Interviewer: The target is a polymerase nucleotidyl transferase domain-containing protein from the FCB group: MILIERHIKSIAALCRKYKVNRLFVFGSVLTDRFNDGSDIDMVVDFKKDEVEDYFDNYFDFKYSLQDLFGREVDLVEEQTIRNPYFRKSVDSTKQLIYG

The starting nanobody, numbered sequentially, is: QVQLVESGGGVVQPGRSLRLSCAASGFPISSYDMGWYRQAPGKQRELVASILARFGNTNYADSVKGRFTISRDNSKNTMYLQMNSLKPEDTAVYYCAKISFDYGRGREEYWGQGTQVTVSS

Here is the predicted structure of the unmutated complex.
């Protein structure tokens, strides 16, 4: 979480630019296992009525986050979570960071 | 050496199905965001389906949602696009793509030669 807190203003600015409704983190970033080699796992929900080119918006947002953090970001779209076991795991551990 | 080879295109009647394959070499397909683009005559190339690295989530353009299914077989390093209920507006060259980010060059798509899909009566 220290890495997220360090960049929270930049994250918020990116979220406004790319029409993010809610952004969550989950996985190792919330634990003592997080290290310099760890990916950042996130879940995103966009204000779809404000986004014209959804795929371009998604990938541009993802890669802006990767540029900000200097590491890979696993950005999962809320509406694409179809596996109920993955859903339960994410929902039980995720933390809201924007929205 | 990165290579992407599309296959499975052809000429079919409306309402029929095709399955496209993308054989990848030089990288593990599960480690990258992958997608299927198509380009109809006189139009820009558009992303119609994506499958994400690591977690494997899939997403679709509205024009194909419910009809097309992207999948991958990591043991064969191969991505697929199952295309059902084909319509004339699906006529295009279809490209499989590796979507990546290079800090010096930005977002990059690597794609193969494409495979033609023609839907006509």

Designer: All structures and binding changes here are computational predictions, not measurements.

Interviewer: The first trial is I99Y in the binder's CDR3, where isoleucine rests against target F59 and Y63. What happens?

Designer: It is predicted to weaken binding. Tyrosine keeps both partners, and binder Y103 gains a hydrogen bond to the target's G70 backbone, so the contacts don't explain the loss.

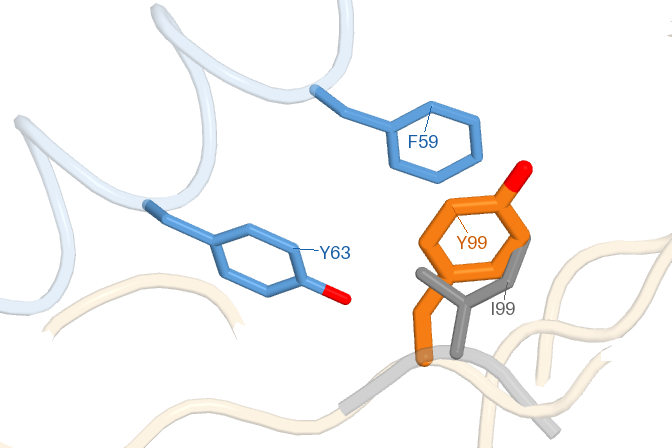
I99Y is shown beside target F59 and Y63, with the old side chain gray, the new orange and target residues blue. Dashes in these pictures mark polar contacts in a single prediction; the description keeps to bonds found in a majority of the models.

Interviewer: What about R54M? This CDR2 arginine forms salt bridges with target D39 and D74.

Designer: The calculation disfavors it, and no reliable pose emerges. Neutral methionine probably cannot satisfy that acidic patch.

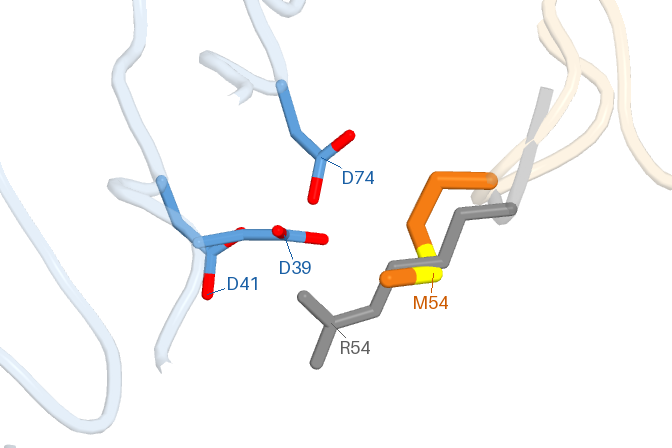
R54M is shown with target D39, D41 and D74.

Interviewer: Also in CDR2, L52P comes with N57L. The leucine touches target Y58, and the asparagine hydrogen-bonds to target T80.

Designer: The pair is predicted to bind far more weakly, with its placement uncertain. Proline may distort the loop, and leucine's side chain cannot hydrogen-bond; either could be responsible.

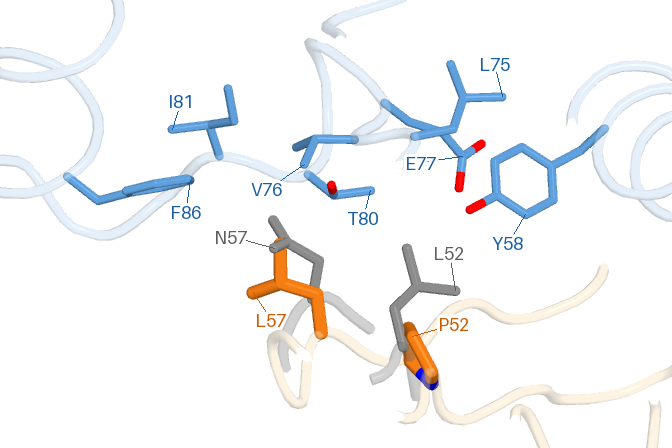
L52P and N57L appear with target Y58, V76 and T80.

Interviewer: And R54K with T58V, changing the arginine at the acidic patch and a CDR2 threonine that hydrogen-bonds to target R82?

Designer: Predicted binding is about unchanged, so the starting design remains the reference. Lysine pairs with target D39, D41 and D74, suggesting positive charge is what counts. Valine loses the R82 bonds and only grazes target T80.

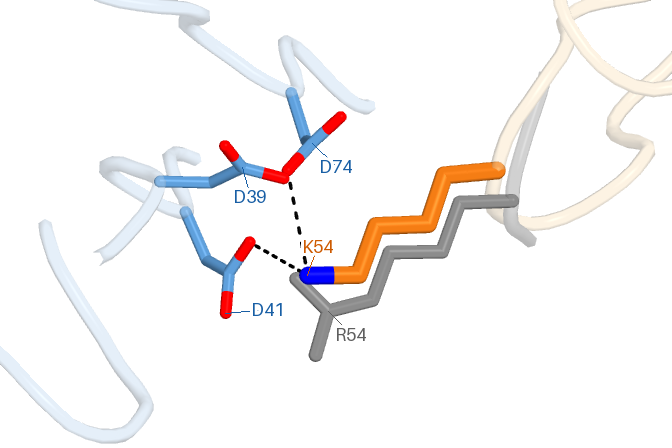
R54K is shown with target D39, D41 and D74.

Interviewer: Next come F55N, N57D and F101W. Binder F55 nestles among target F26, D41, D74, V76 and F86; N57 bonds to target T80, and CDR3's F101 meets target Y63.

Designer: These are expected to reduce affinity greatly. The pose is unresolved; losing a ring from that partly hydrophobic pocket is one plausible cause.

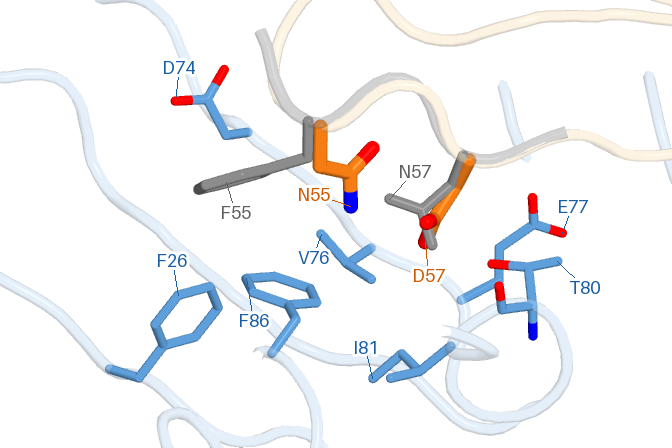
F55N and N57D are overlaid on the earlier pose near target F26, T80 and F86.

Interviewer: How about Y103N and R107L in CDR3? The tyrosine touches target D67; the arginine bridges to target D56 and D60 and lies against F59 and Y63.

Designer: The variant is inferior by the score. Neither replacement holds a lasting contact, and the lost salt bridges may contribute.

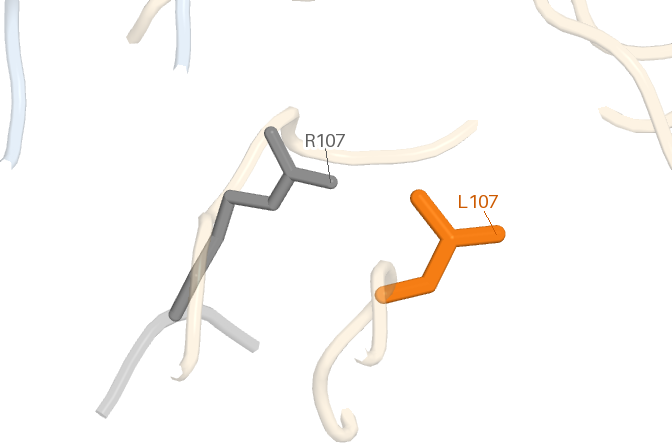
R107L is shown with the old binder overlaid on the new pose and no target residue close enough to draw.

Interviewer: What of L52F, I99W and R107V? The leucine meets target Y58, while the other two share target F59 and Y63, the arginine adding its salt bridges.

Designer: They are strongly disfavored by the calculation, with no dependable pose. Crowding by larger rings or the missing charge could explain it.

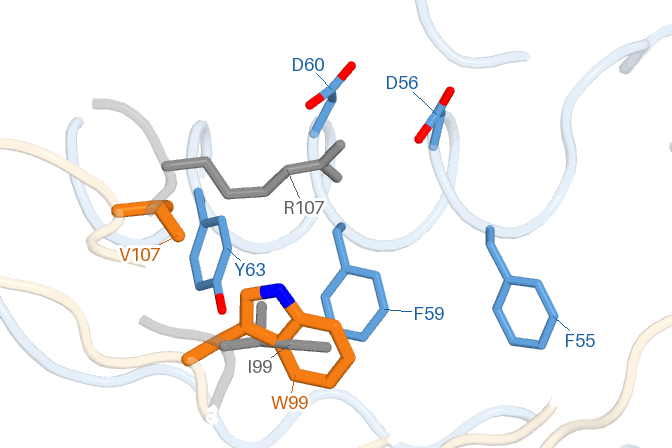
R107V and I99W are overlaid on the earlier pose near target D56, F59, D60 and Y63.

Interviewer: And Y103F alone, where tyrosine leans on target D67?

Designer: Expected affinity is essentially level, and the reference stays. Phenylalanine keeps that contact, so the hydroxyl seems dispensable.

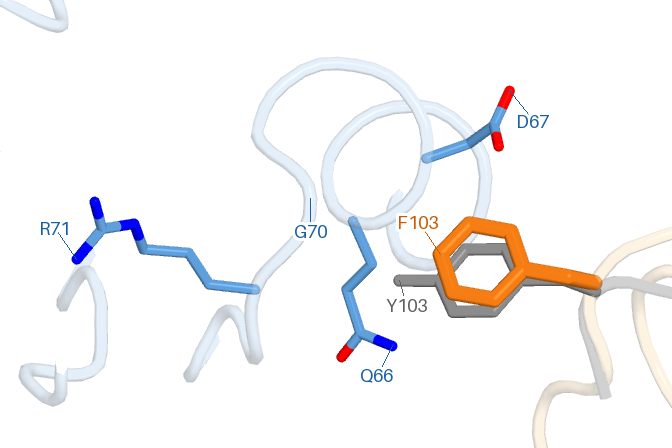
Y103F appears with target Q66, D67, G70 and R71.

Interviewer: S50F replaces a CDR2 serine that only brushes target F55. How does it fare?

Designer: It is predicted to strengthen binding and becomes the reference. The ring settles against target F55, Y58 and F59, probably filling space beside these helical aromatics that serine leaves empty.

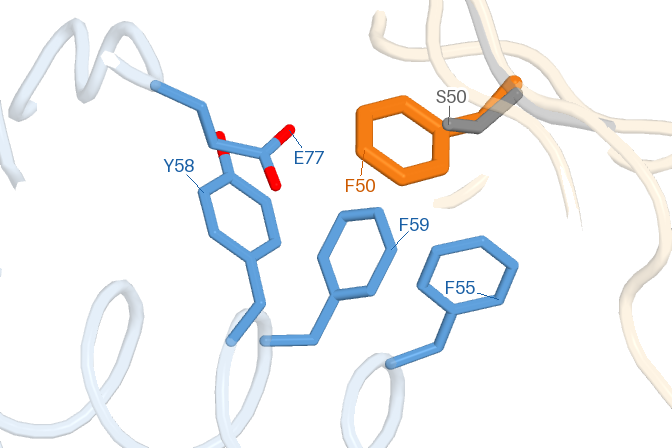
S50F is shown with target F55, Y58, F59 and E77.

Interviewer: Now F55T, Y103N and R107K change the binder's pocket ring, the tyrosine skimming target D67, and the arginine at target D56 and D60.

Designer: That combination is predicted to bind more weakly. Threonine scarcely reaches target D74, and the other two make no stable contact. Charge alone may be insufficient at 107, though the vacated pocket could also explain the loss.

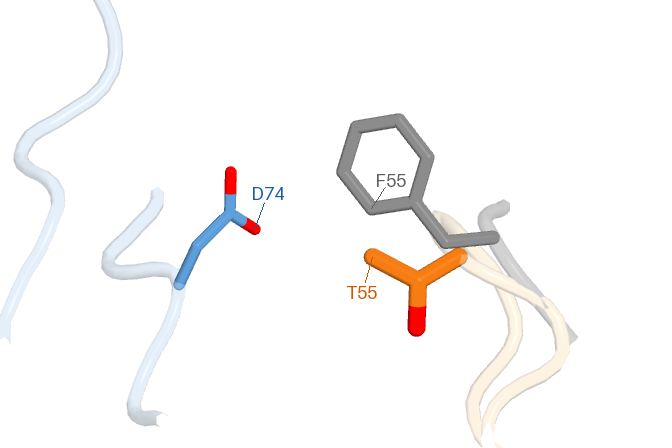
F55T appears near target D74, with the old binder overlaid on the new pose.

Interviewer: What about F50L, N59F and R107D? Binder F50 meets the aromatic patch, CDR2's N59 hydrogen-bonds to target E77 and touches T80, and R107 pairs with the target's aspartates.

Designer: A large reduction in affinity is expected, and the pose is uncertain. Aspartate may be repelled by target D56 and D60, but the substitutions aren't separated.

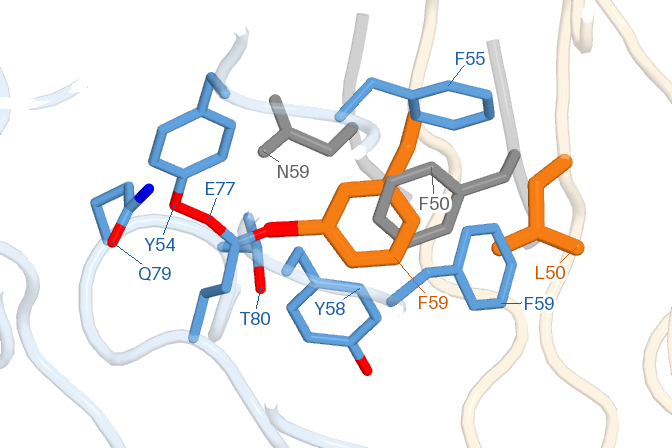
N59F and F50L appear with target F55, Y58, E77 and T80.

Interviewer: And F50E with F101R, replacing the ring on the aromatic patch and the one now against target Y63 and D67?

Designer: By the score, this is far inferior, with no trustworthy placement. Burying glutamate near target E77 could be costly, as could losing the ring at 101.

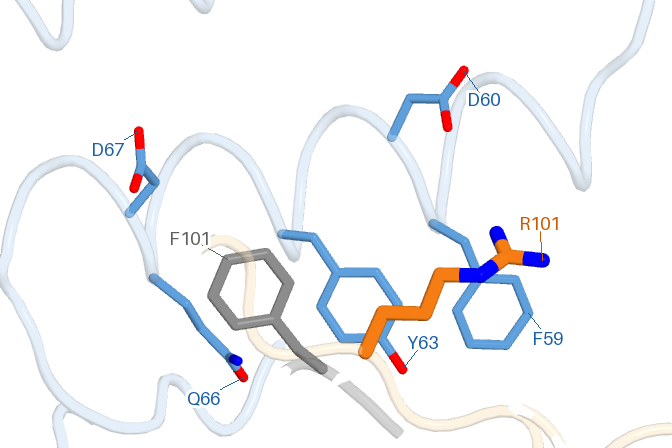
F101R is overlaid on the earlier pose near target F59, Y63 and D67.

Interviewer: Next are R54Y, I99L and S100T. The arginine now bridges to target D39, D41 and D74; in CDR3, isoleucine contacts target F59 and Y63, and serine skims Y63.

Designer: They are predicted to weaken binding. Tyrosine hardly engages the acids, leucine keeps only F59, and threonine stays peripheral. Lost charge at 54 again seems a likely contributor.

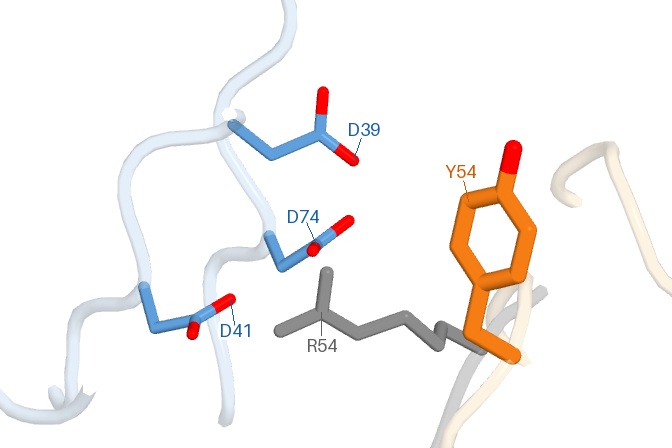
R54Y is shown with target D39, D41 and D74.

Interviewer: How about L52V, F101Y and R107N? The leucine touches target Y58 and V76, the phenylalanine target Y63 and D67, and the arginine target D56, F59, D60 and Y63.

Designer: The calculation heavily disfavors them. Valine only grazes target Y58 and K62, tyrosine retains Y63, and asparagine disengages. The shortened side chains may no longer reach their partners.

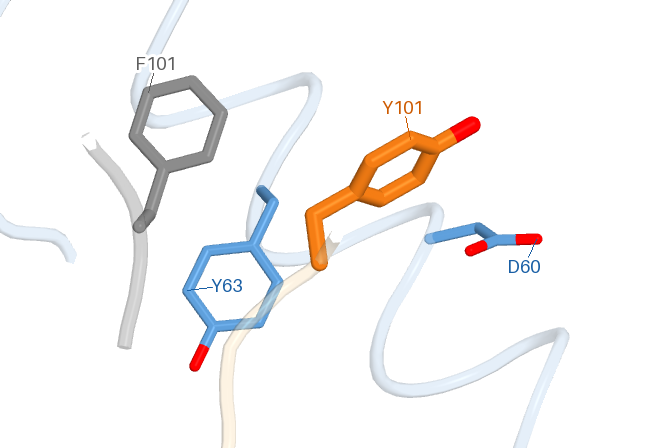
F101Y appears near target D60 and Y63, with the old binder overlaid on the new pose.

Interviewer: D33I comes with Y103K. The CDR1 aspartate touches target F59 and forms a salt bridge with K62; the tyrosine skims target D67.

Designer: Together they are expected to enhance affinity, and both enter the reference. Isoleucine lies against F59 and K62, while lysine finds no regular partner. Nonpolar contact may repay the lost salt bridge, though neither substitution is isolated.

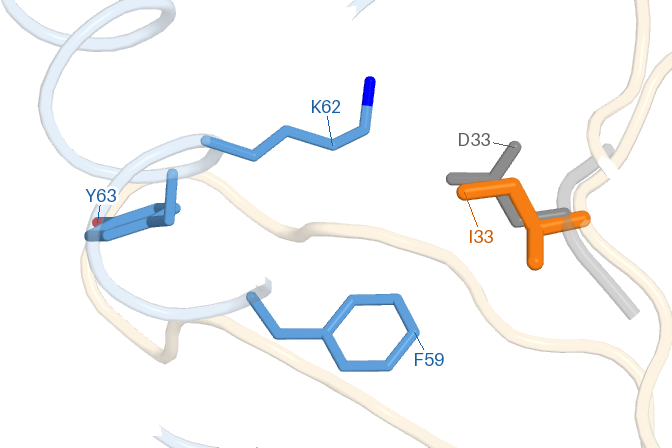
D33I is shown with target F59, K62 and Y63.

Interviewer: What about I33D with F101Y? Both old residues now touch target F59 and K62, and the phenylalanine also meets Y63.

Designer: This pair is predicted to bind more weakly. Aspartate regains its salt bridge and tyrosine hydrogen-bonds to target D67, but binder L47 and A61 lose contact with target F59 and F55, respectively. Those losses may outweigh the gains.

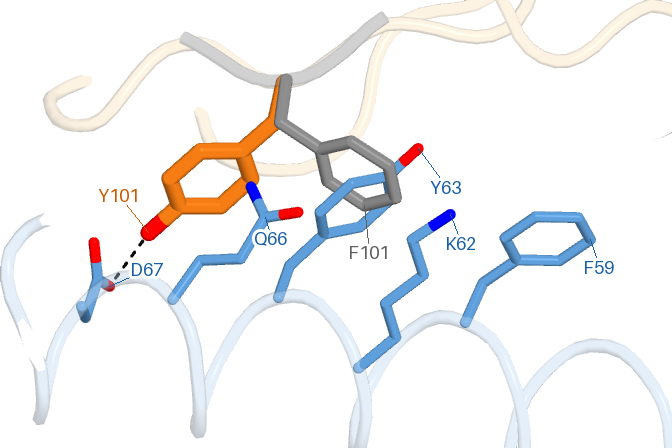
F101Y appears with target F59, K62, Y63 and D67.

Interviewer: And I33D and F101Y with F50R, which replaces the ring against target F55, Y58 and F59?

Designer: The calculation favors this trio, making it the reference. Positions 33 and 101 behave as in the previous trial, while arginine keeps F59 and adds a salt bridge to target E77. Only F50R distinguishes the two variants, so it earns the credit in this background, probably by combining packing with charge pairing.

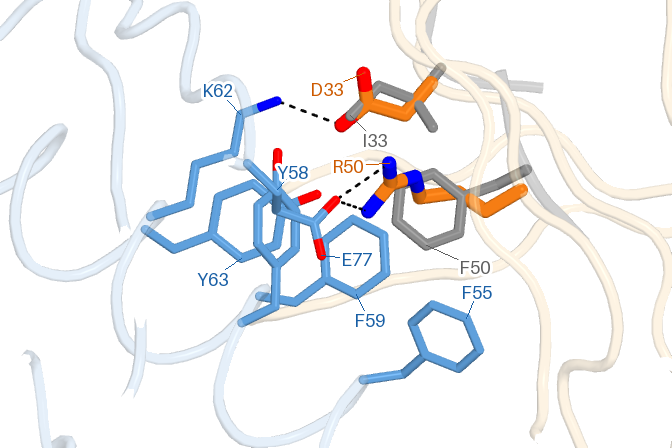
F50R and I33D appear with target F59, K62 and E77.

Interviewer: What of D33I, R54H and Y101M? The aspartate pairs with target K62, the arginine with target D39, E72 and D74, and the tyrosine engages target Y63 and D67.

Designer: They are predicted to weaken binding sharply, leaving no reliable pose. Mostly neutral histidine probably suits the acids poorly, and methionine lacks tyrosine's ring and hydroxyl.

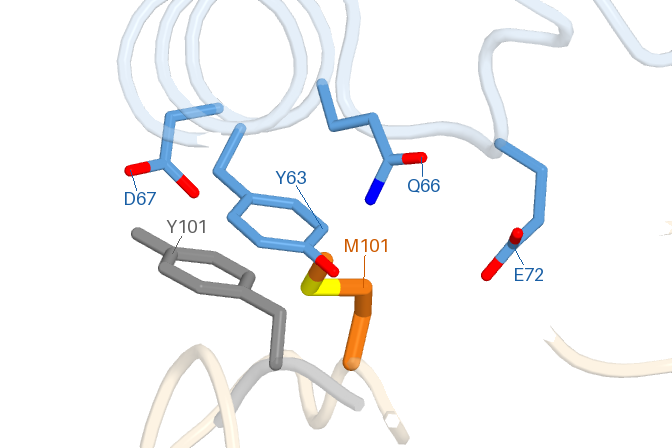
Y101M is overlaid on the earlier pose near target Y63, Q66 and D67.

Interviewer: Which design comes out best overall?

Designer: The one carrying S50R, F101Y and Y103K relative to the start. It has a confidently modelled interface and is predicted to bind far more tightly: QVQLVESGGGVVQPGRSLRLSCAASGFPISSYDMGWYRQAPGKQRELVARILARFGNTNYADSVKGRFTISRDNSKNTMYLQMNSLKPEDTAVYYCAKISYDKGRGREEYWGQGTQVTVSS

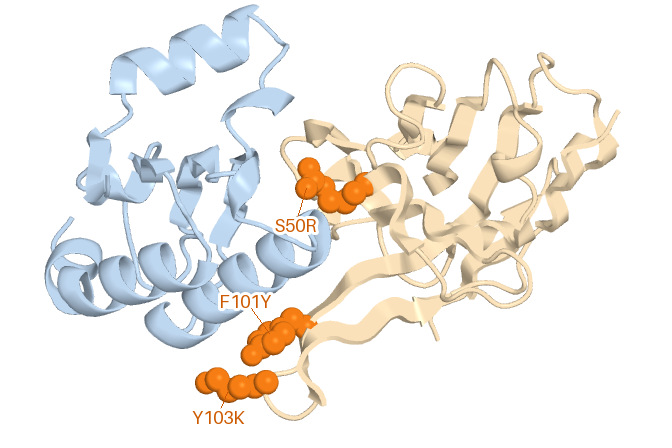
The final complex shows the target in pale blue and the binder in pale orange, with changed side chains as orange spheres.

Interviewer: So what does this target want from a binder?

Designer: In CDR2, the predictions favor a positive side chain at 54 for the acids around target D74, and arginine at 50 to reach target F59 and E77, with phenylalanine there also beating serine. They favor keeping binder F55 in its pocket, L52 against target Y58, and N57 and N59 bonded to target T80 and E77, although that evidence comes from combined substitutions.

Elsewhere, the favored designs keep I99 on target F59, an aromatic residue at 101 against target Y63, and R107 near target D56. Position 33 takes aspartate or isoleucine depending on context, and 103 appears tolerant. The calculations discourage neutralizing 54, placing bulky rings at 99, and combinations that shrink binder F55, replace R107 or put an acid at 50.